# Designing a Nanobody Interface Against a RelE/ParE Family Toxin

The target is a type II toxin-antitoxin system toxin of the RelE/ParE family, from *Thomasclavelia ramosa*, and the binder is a nanobody of 123 residues.

Target sequence: MYMEESKYKVVITDQANEDIENILDYIDRNFYNPDINEKLVSMLETQVKTLSLFPEINRVRLVRKERDIRVAMLMNYLICYYIDYEKNTVNIIRVFHELEDYEYKLVVH

Starting binder sequence: QVQLQESGGGLVQAGGSLRLSCTASGRRISLYRVGWFRQAPGKEREFVATVFGSGSSADYADSVKGRFTISRDNAKNTVYLQMNSLKPEDTAVYYCAAGTVLGTTEPEDFDYWGQGTQVTVSS

This is the structural model for those sequences.
Amino acid sequence: MYMEESKYKVVITDQANEDIENILDYIDRNFYNPDINEKLVSMLETQVKTLSLFPEINRVRLVRKERDIRVAMLMNYLICYYIDYEKNTVNIIRVFHELEDYEYKLVVH
Amino acid sequence: QVQLQESGGGLVQAGGSLRLSCTASGRRISLYRVGWFRQAPGKEREFVATVFGSGSSADYADSVKGRFTISRDNAKNTVYLQMNSLKPEDTAVYYCAAGTVLGTTEPEDFDYWGQGTQVTVSS
């Protein structure tokens, strides 16, 4: 009846979703090419699949509120996430441009 | 916040086809896992189909595989459920749902729900 479940569920938090929406809005306003947004969403889908199977593929970069924060690449953006081993979830908490100071800006609630 | 509105339900004879639509407002639907669920009288709500991103991550309940197809049109912020070879047991209220928990078919992992659209398949 239902599909075989992945090893880890991937959760995109409200803030991370807002980050991605702002990125897509910026691209829409500054480039006349909808293919760029489709590529970014497609690459996000690929990263989600990878993280669901191999959540530890990216090393720990910093610690916030006892969470080990890892970073995955998404074009010229950084996906910040942590693993919740009790819930078997990967929690994507922020998406920053690669040139932003994510260590300064990252807050885990 | 995303708001979802289903349409396209109705009465159809067995063997017929219907296409349901789920139009989102407030957010880009392509950033959500969108699912179709259905509930027949006296039964629990059950998973039908889900899609995320480009549509390459579509999943279906065994009971609808080969008959139903989920798809999306990002320009219209709309997800479709094409239902072919309909059977009387497909009769139910169909709900569109969206969530940010990916890799799931469980209704409790979907945060946003439409009001539902009735599909009735007569023999």
């Amino acid at each position: 009846m239902y599909m075989e479940e992945s090893k880890y569920k991937v959760v995109i938090t409200d803030q991370a979703n807002e980050d991605i929406e702002n990125i897509l809005d910026y691209i829409d306003r500054n480039f006349y090419n909808p293919d760029i947004n489709e590529k970014l969403v497609s690459m996000l889908e690929t990263q989600v699949k990878t993280l669901s199977l191999f959540p530890e593929i990216n090393r720990v970069r910093l610690v916030r509120k006892e969470r080990d924060i890892r970073v995955a690449m998404l074009m010229n953006y950084l996906i910040c996430y942590y693993i919740d081993y009790e819930k078997n979830t990967v929690n994507i908490i922020r998406v920053f441009h690669e040139l932003e100071d994510y260590e300064y800006k990252l807050v885990v609630h | 916040q995303v708001q979802l509105q289903e349409s396209g339900g109705g009465l159809v004879q067995a063997g017929g086809s219907l296409r349901l639509s789920c139009t989102a407002s407030g957010r880009r639907i392509s950033l959500y896992r969108v699912g179709w669920f259905r509930q027949a009288p006296g039964k629990e709500r059950e998973f039908v189909a889900t899609v995320f991103g480009s549509g390459s991550s579509a999943d279906y309940a065994d009971s609808v595989k080969g008959r139903f197809t989920i798809s999306r049109d990002n320009a219209k912020n709309t997800v479709y459920l094409q239902m072919n070879s309909l059977k009387p047991e497909d009769t139910a209220v169909y709900y569109c749902a969206a969530g940010t928990v990916l890799g799931t078919t469980e209704p409790e992992d979907f945060d946003y729900w439409g009001q539902g659209t009735q599909v009735t398949v007569s023999s």

Residues are numbered sequentially along each chain as shown, not by an antibody numbering scheme. The structures were modelled, and every effect on binding described here comes from a computed interface score, not from an experiment.

## The Starting Interface

The site on the target combined a strand, Lys9 to Ile12, with helical residues from two stretches: Asp14 to Asp28 and Asn37 to Ser52. Its surface was mixed. Ile20, Leu24, Val41, Leu44 and Val48 offered nonpolar contact, Glu21, Asp25 and Asp28 formed an acidic patch, and Glu45 and Lys49 added a charge of each sign.

The nanobody met this surface with all three CDRs. In CDR1, binder Arg28 formed salt bridges with target Glu21, Asp25 and Asp28, while Leu31 lay against Ile20, Glu21 and Leu24. In CDR2, Phe52 rested on Glu45, and Ser54, Ser56 and Ser57 hydrogen-bonded to that same residue. In CDR3, the backbones of Thr100 and Leu102 paired with those of target Ile12 and Val10, and Asp109 formed a salt bridge with Lys9.

## The CDR3 Strand Contact and the CDR2 Serines

Step 1 combined two CDR3 mutations, Leu102 to Pro and Thr105 to Ile. Together they were predicted to weaken binding severely, so the starting design remained the parent sequence. Leu102 had paired with the backbone of target Val10 and filled a nonpolar space beside Val10, Ile12 and Val48; Thr105 had no steady contact. The model gave no reliable placement for the variant, so its new contacts cannot be read. Proline lacks the backbone hydrogen that such pairing often uses, which may have contributed, but the two mutations were not separated.

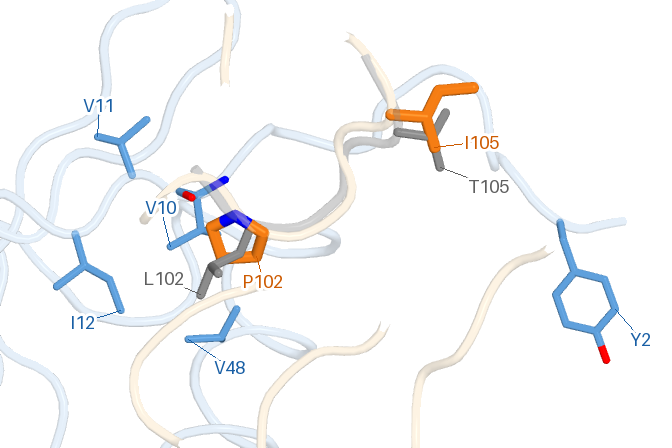
Leu102 to Pro and Thr105 to Ile, with the old side chains in gray, the new ones in orange, and target residues including Val10, Ile12 and Val48 in blue. Each close-up shows one of several predicted models, with close polar atoms joined by dashes; only those that persist from model to model count as bonds in the text.

Step 2 joined Ser54 to Gly in CDR2 with Val101 to Thr in CDR3. The pair was predicted to strengthen binding and became the new parent sequence. Gly54 kept the backbone hydrogen bond to target Glu45 but lost the one made by the serine side chain. Thr101 stayed against Lys9 and Val11, as the valine had. Nearby, Phe52 gained contact with Leu44 and Val48, while Ser57 lost its hydrogen bond to Lys49. The smaller glycine may have given Phe52 more freedom to settle on the nonpolar surface, though the gain cannot be assigned to either mutation.

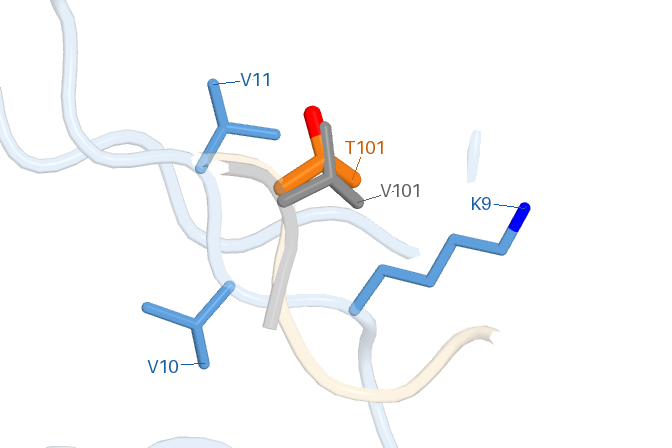
Val101 to Thr, shown beside target residues Lys9, Val10 and Val11.

Step 3 tested Ser56 to Gly alone. Predicted binding was essentially unchanged, and the parent sequence was kept. Ser56 had hydrogen-bonded to target Glu45 through both its backbone and its side chain, whereas Gly56 was left with only marginal contact there. The result suggests that these polar contacts added little on balance, perhaps because neighboring residues also engaged Glu45.

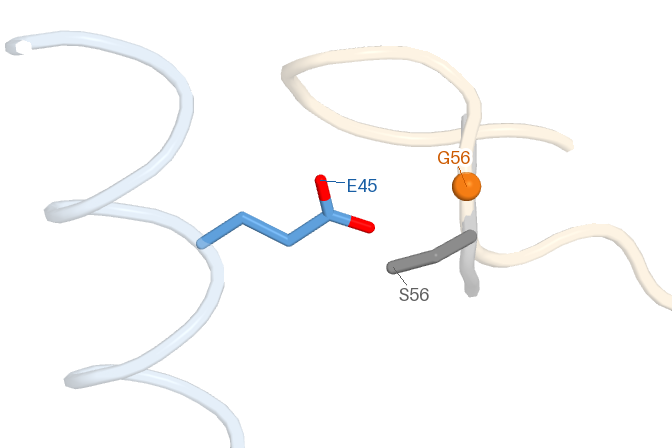
Ser56 to Gly, shown beside target residue Glu45.

## The CDR1 Arginine and the Tip of CDR3

Step 4 brought together Arg28 to Asp in CDR1 and two CDR2 mutations, Gly53 to Asn and Ser56 to Pro. The combination was predicted to weaken binding severely and was not carried forward. Arg28 had bridged to target Glu21, Asp25 and Asp28, and had also hydrogen-bonded to Glu21 through both its backbone and its side chain. Gly53 had only slight contact with Val41 and Glu45, and Ser56 had hydrogen-bonded to Glu45. No trustworthy placement emerged for the variant. An aspartate facing three acidic residues would be expected to repel them, but the share of each mutation remains unknown.

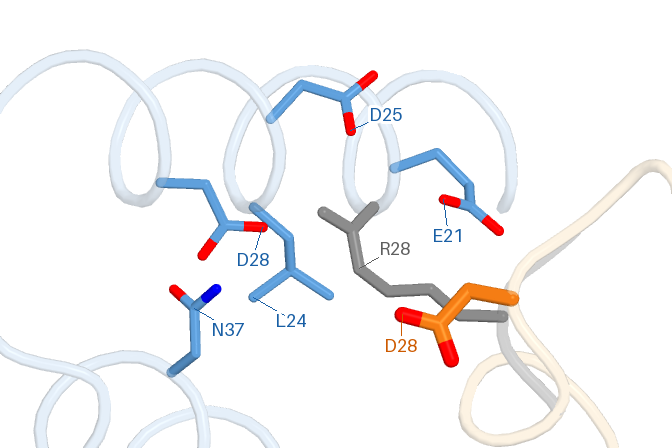
Arg28 to Asp, with the variant laid onto the earlier design's pose, near target residues Glu21, Leu24, Asp25 and Asp28.

Step 5 made one mutation, Thr100 to Leu in CDR3. It was predicted to strengthen binding, and Leu100 entered the parent sequence. The threonine side chain had hydrogen-bonded to the backbone of target Ile12, and that bond was lost. The backbone pairing with Ile12 survived, and the leucine lay against both Ile12 and Asn17. Here the larger nonpolar side chain probably repaid the lost hydrogen bond by covering more of the surface around Ile12.

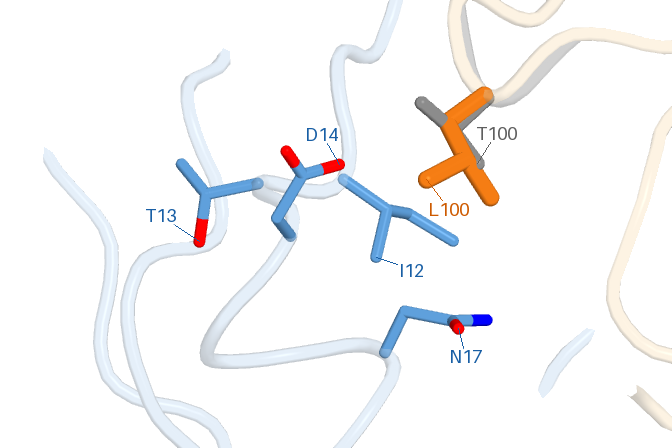
Thr100 to Leu, shown beside target residues Ile12, Thr13, Asp14 and Asn17.

## The Helical Face Between CDR1 and CDR2

Step 6 changed Leu31 to His in CDR1, along with Phe52 to Thr and Ser56 to Arg in CDR2. This trio was predicted to weaken binding severely, leaving the parent sequence as it was. His31 gained a hydrogen bond to target Asn17 but lost contact with Leu24. Thr52 kept only Glu45, where Phe52 had also covered Leu44 and Val48. Arg56 exchanged the serine's hydrogen bonds to Glu45 and Lys49 for one to Ser42. Elsewhere, Tyr32 gained a hydrogen bond to Asn17, while Arg28 lost both of its hydrogen bonds to Glu21 and Asn74 lost one to Glu38. The new polar contacts apparently did not make up for the nonpolar contact lost, although the three mutations cannot be ranked.

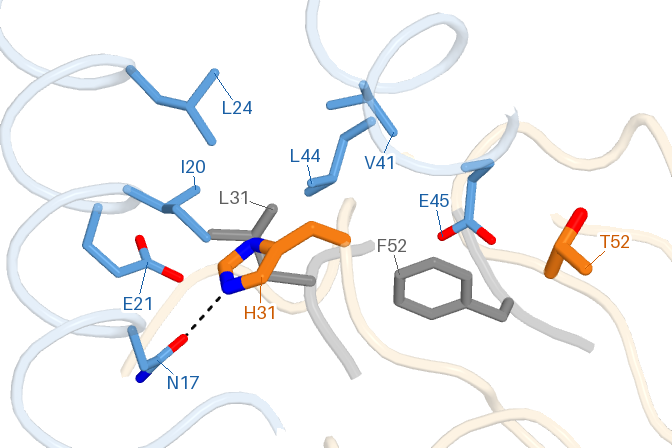
Leu31 to His and Phe52 to Thr, shown among target residues including Asn17, Leu24, Leu44 and Glu45.

Step 7 combined Gly54 to Thr and Ser57 to Lys in CDR2 with Asp109 to Met in CDR3. Binding was again predicted to weaken severely, and none of the three was retained. Before the change, Gly54 had used its backbone to hydrogen-bond to target Glu45, Ser57 had sat at the margin of Glu45 and Lys49, and Asp109 had held its salt bridge to Lys9. The variant could not be placed with confidence. Lys57 would bring a positive charge near Lys49, but also near Glu45, so charge alone does not settle the cause.

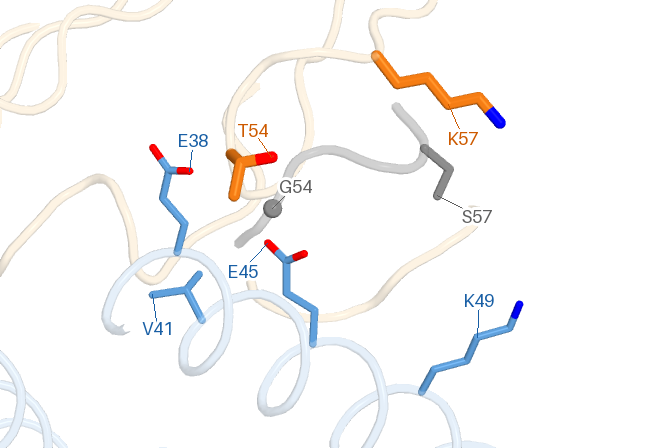
Gly54 to Thr and Ser57 to Lys, shown near target residues Glu38, Val41, Glu45 and Lys49.

Step 8 introduced Arg33 to Met in CDR1, Ser57 to Thr in CDR2 and Gly103 to Leu in CDR3. The set was predicted to strengthen binding and formed the next parent sequence. Thr57 made a backbone hydrogen bond to target Glu45, side-chain hydrogen bonds to Glu45 and Lys49, and close contact with both. Leu103 reached Val48, where glycine had offered no side chain. Residue 33 had no steady target contact before or after, and Asn74 lost its hydrogen bond to Glu38. Added nonpolar contact at Val48 is a plausible source of the gain, but the three mutations were tested only as a set.

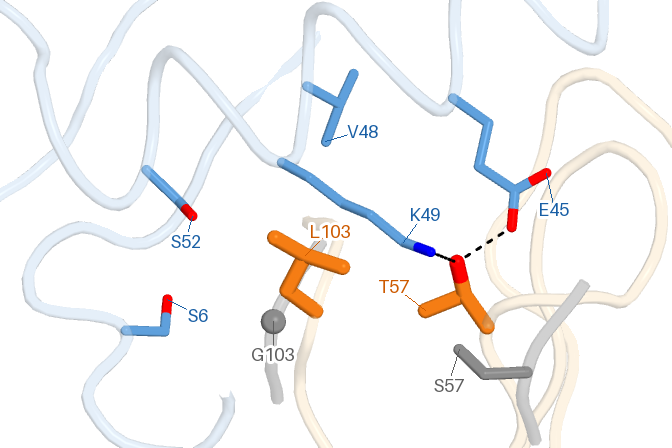
Ser57 to Thr and Gly103 to Leu, shown near target residues Glu45, Val48 and Lys49.

## Nonpolar Contacts at the CDR1 and CDR3 Loops

Step 9 paired Leu31 to Asn with the return of Leu103 to Gly. Together they were predicted to weaken binding, a plain loss, and the parent sequence stood. Asn31 hydrogen-bonded to target Asn17 and still touched Ile20, but it no longer covered Glu21 or Leu24. Gly103 gave up Val48. There were small gains, with Ser30 meeting Val41, Tyr32 hydrogen-bonding to Asn17 and Thr104 meeting Lys9. Against them, Arg27 lost its contact with Glu21, and the Arg28 side chain lost its hydrogen bond to the Glu21 backbone. Reduced nonpolar contact at both mutated positions fits the result without dividing the blame.

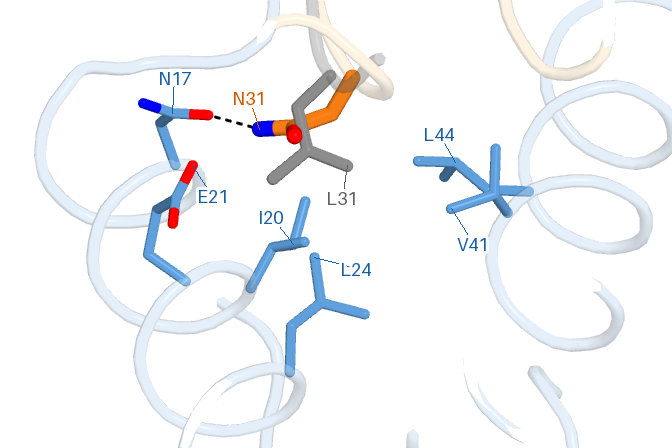
Leu31 to Asn, shown among target residues including Asn17, Ile20, Glu21 and Leu24.

Step 10 changed Arg27 to Pro, Thr57 to Phe and Leu100 to Val, one mutation in each CDR. The predicted effect was a severe weakening, so all three were set aside. Pro27 had little contact with target Glu21, which Arg27 had covered. Phe57 added contact with Val48 but lost the side-chain hydrogen bonds to Glu45 and Lys49. Val100 preserved the backbone pairing with Ile12, yet its smaller side chain no longer covered Ile12 or Asn17. Arg28 and Ser56 each lost a hydrogen bond as well, to the Glu21 backbone and to Lys49. Losses at all three sites could have contributed.

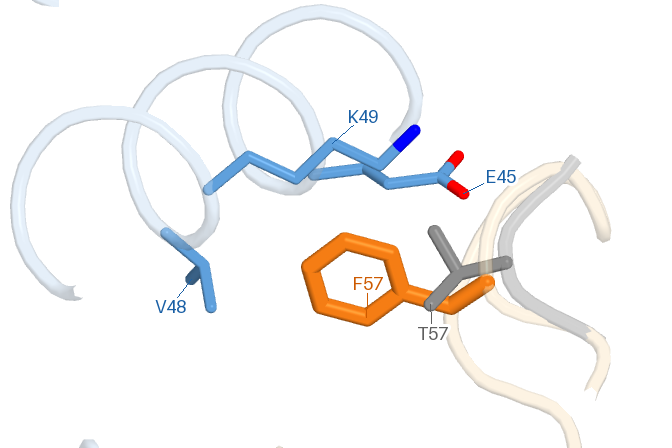
Thr57 to Phe, shown beside target residues Glu45, Val48 and Lys49.

## The Polar Rim and the Buried CDR3 Leucine

Step 11 joined Ser56 to Asn with Asp109 to Ser. Predicted binding barely moved, and the parent sequence was retained. Asn56 hydrogen-bonded to target Glu45 and Lys49 through its backbone, without the side-chain bonds of the serine. Ser109 gave up the salt bridge to Lys9 and kept only slight contact, while Ser30 gained contact with Val41. The salt bridge may therefore have been worth little on balance, although a compensating benefit from the other mutation cannot be excluded.

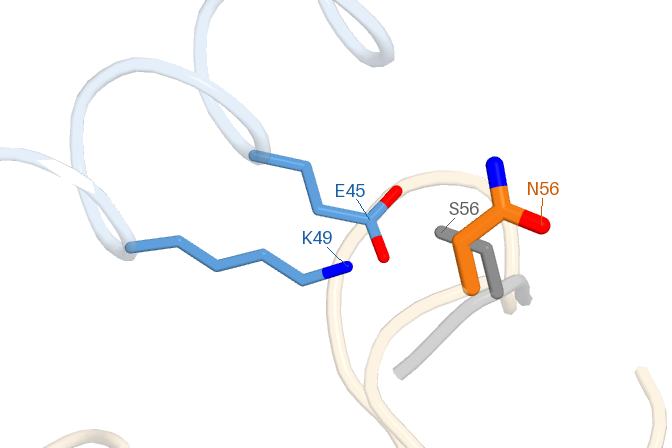
Ser56 to Asn, shown beside target residues Glu45 and Lys49.

Step 12 tested Leu102 to Asp by itself. This single mutation was predicted to weaken binding severely, and Leu102 was kept. Asp102 preserved the backbone pairing with target Val10, and its side chain even added a hydrogen bond to the Val10 backbone. It lost Ile12, however, while remaining near Val10 and Val48. Leu103 gained contact with Lys7, but Arg28, Ser56 and Thr57 each lost a contact with Glu21 or Glu45. A charged side chain is poorly suited to this nonpolar setting, which probably outweighed the extra hydrogen bond.

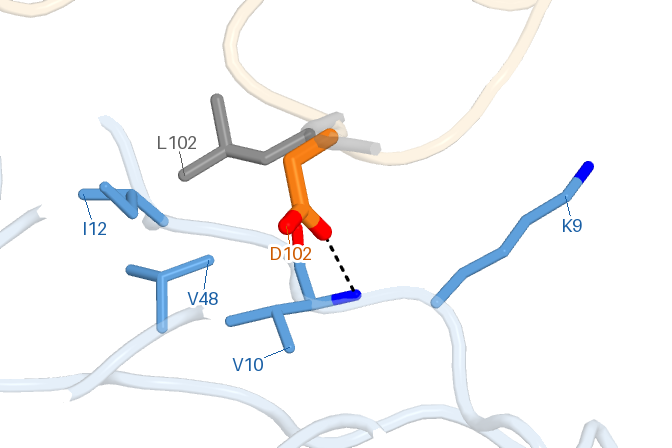
Leu102 to Asp, shown among target residues Lys9, Val10, Ile12 and Val48.

Step 13 combined Phe52 to Tyr in CDR2 with Asp109 to Ile in CDR3. The two were predicted to weaken binding severely, and neither was adopted. Tyr52 kept target Glu45 and Val48 but lost Leu44. Ile109 had no steady contact in place of the salt bridge to Lys9. Ser56 lost its backbone hydrogen bond to Glu45 and its side-chain bond to Lys49, and Thr57 lost contact with Glu45. These modest changes do not fully explain so large a drop, and the pair was not separated.

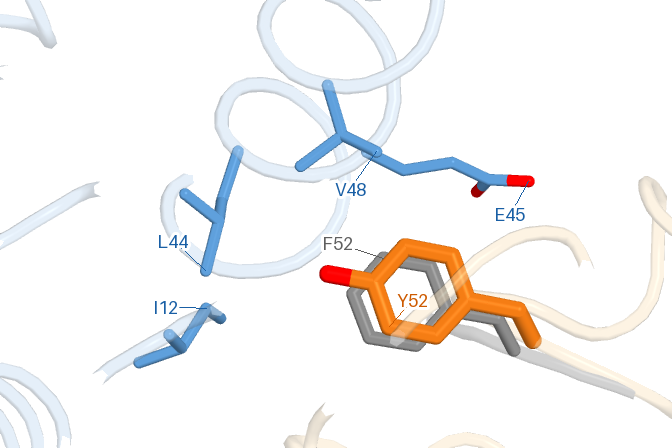
Phe52 to Tyr, shown among target residues Ile12, Leu44, Glu45 and Val48.

## The CDR2 Edge Near Glu45 and Lys49

Step 14 changed Ser56 to His. On its own, the mutation left predicted binding about level, and serine stayed in the parent sequence. His56 kept the backbone hydrogen bond to target Glu45 and lay against that residue, but lost the side-chain hydrogen bonds to Glu45 and Lys49. Arg27 gained a hydrogen bond to Asn17. The position seems to accept a larger, aromatic side chain as readily as a small one.

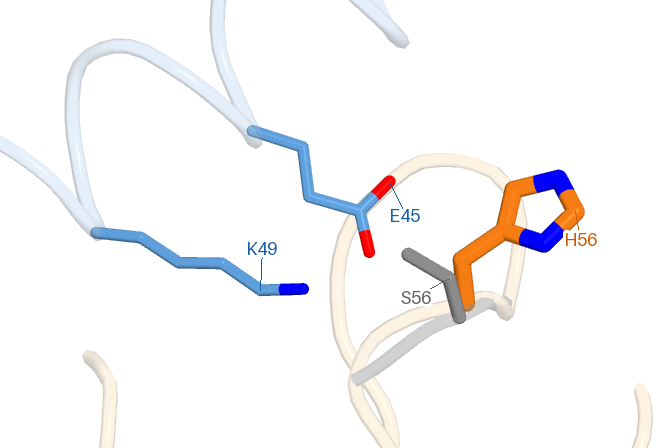
Ser56 to His, shown beside target residues Glu45 and Lys49.

Step 15 combined Ser56 to Gly with the return of Thr57 to Ser. No meaningful change in binding was predicted, and the parent sequence went forward unaltered. Gly56 hydrogen-bonded to target Glu45 and Lys49 through its backbone. Ser57 kept its backbone and side-chain hydrogen bonds to Glu45 but lost its contacts with Lys49. The smaller side chains evidently preserved enough of the interaction with Glu45, so the extra contacts of Thr57 may not be essential.

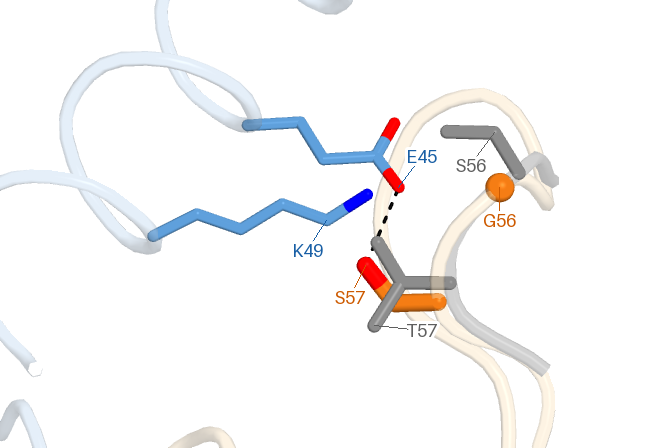
Thr57 to Ser and Ser56 to Gly, shown beside target residues Glu45 and Lys49.

## The Acidic Patch and Its CDR1 Neighbors

Step 16 brought together Arg28 to Thr, Gly55 to Asp and Glu106 to Thr. The trio was predicted to weaken binding severely and was rejected. Thr28 had only slight contact with target Glu21, and the salt bridges to Glu21, Asp25 and Asp28 were gone. Asp55 made no steady contact, and residue 106 stayed at the margin of Lys9 throughout. Arg27, Ser56 and Thr57 also lost contacts with Glu21 or Glu45. Threonine carries no charge to answer the acidic patch, a likely factor, though Asp55 may also have done harm near Glu45.

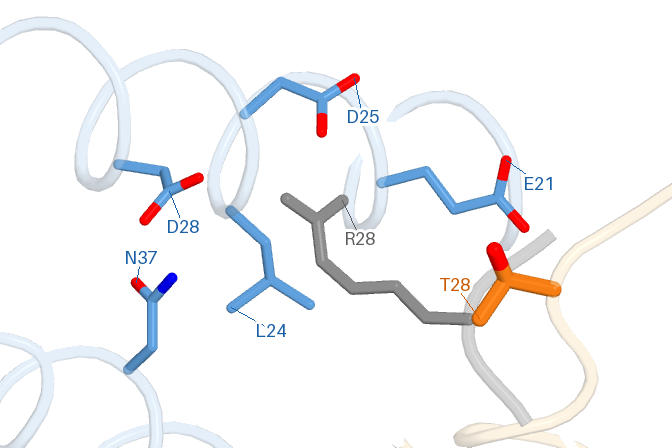
Arg28 to Thr, shown near target residues Glu21, Leu24, Asp25 and Asp28.

Step 17 changed Arg27 to Val and Leu31 to Thr in CDR1, and Asp109 to Thr in CDR3. As a group they were predicted to weaken binding, clearly but less drastically than the trio before them, and the parent sequence was unchanged. Val27 had little contact with target Glu21. Thr31 hydrogen-bonded to Asn17 and touched Ile20, but lost Glu21 and Leu24. Thr109 lacked the salt bridge to Lys9. Ser30 gained Val41 and Tyr32 gained a hydrogen bond to Asn17, while Arg28 lost its salt bridge and some other contacts with Glu21. Weaker charge pairing and nonpolar contact in CDR1 fit the outcome, but no single mutation can be blamed.

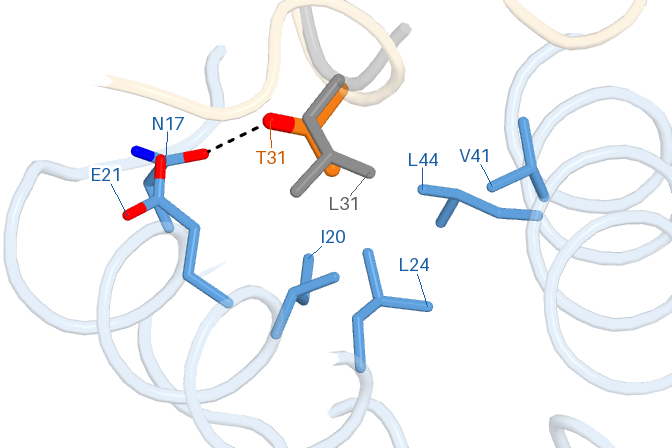
Leu31 to Thr, shown among target residues including Asn17, Ile20, Glu21 and Leu24.

## The Final Design and What This Target Wants

The best design overall was the parent sequence formed at step 8. It differed from the start by Arg33 to Met, Ser54 to Gly, Ser57 to Thr, Thr100 to Leu, Val101 to Thr and Gly103 to Leu, and its binding was predicted to be far stronger.

Final binder sequence: QVQLQESGGGLVQAGGSLRLSCTASGRRISLYMVGWFRQAPGKEREFVATVFGGGSTADYADSVKGRFTISRDNAKNTVYLQMNSLKPEDTAVYYCAAGLTLLTTEPEDFDYWGQGTQVTVSS

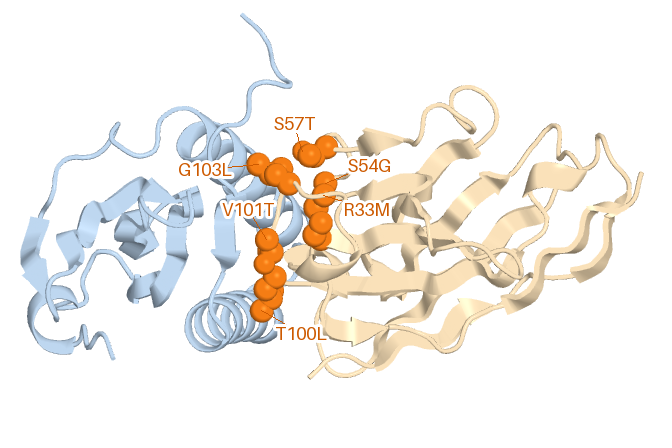
The whole final complex, with the target in pale blue, the binder in pale orange, and the side chains that differ from the start as orange spheres.

The predictions favor a nonpolar CDR3 edge along the target strand. Position 102 carries the clearest requirement: leucine sits among Val10, Ile12 and Val48, and aspartate alone was severely unfavorable even with the backbone pairing intact. Position 100 favors leucine over threonine, a result also isolated by a single mutation. Leucine at 103 is promising because it reaches Val48, but it was tested only alongside other mutations.

In CDR1, the predictions favor a positive charge at position 28, opposite Glu21, Asp25 and Asp28. Both replacements there, aspartate and threonine, appeared in severely weakened combinations. Leucine at 31 is likewise favored beside Ile20 and Leu24, since histidine, asparagine and threonine all appeared in weaker variants despite hydrogen-bonding to Asn17. Arginine at 27 is a sensible choice near Glu21, with less certainty.

In CDR2, phenylalanine at 52 suits the surface formed by Leu44, Glu45 and Val48, though its replacements were never tested alone. Glycine at 54 belonged to a favorable pair. Position 56 is permissive: glycine and histidine alone changed little, as did asparagine in a pair. At 57, a small hydroxyl-bearing residue appears sufficient, with serine and threonine nearly equivalent when glycine occupied 56. The salt bridge from Asp109 to Lys9 looks helpful on paper but may be dispensable, since serine was tolerated there in a pair.

The main things to avoid are a negative charge facing the acidic patch, a charged side chain among the nonpolar strand contacts, and trading broad nonpolar coverage for a single new hydrogen bond. These are lessons about predicted binding, and only experiments could show whether any of these designs binds.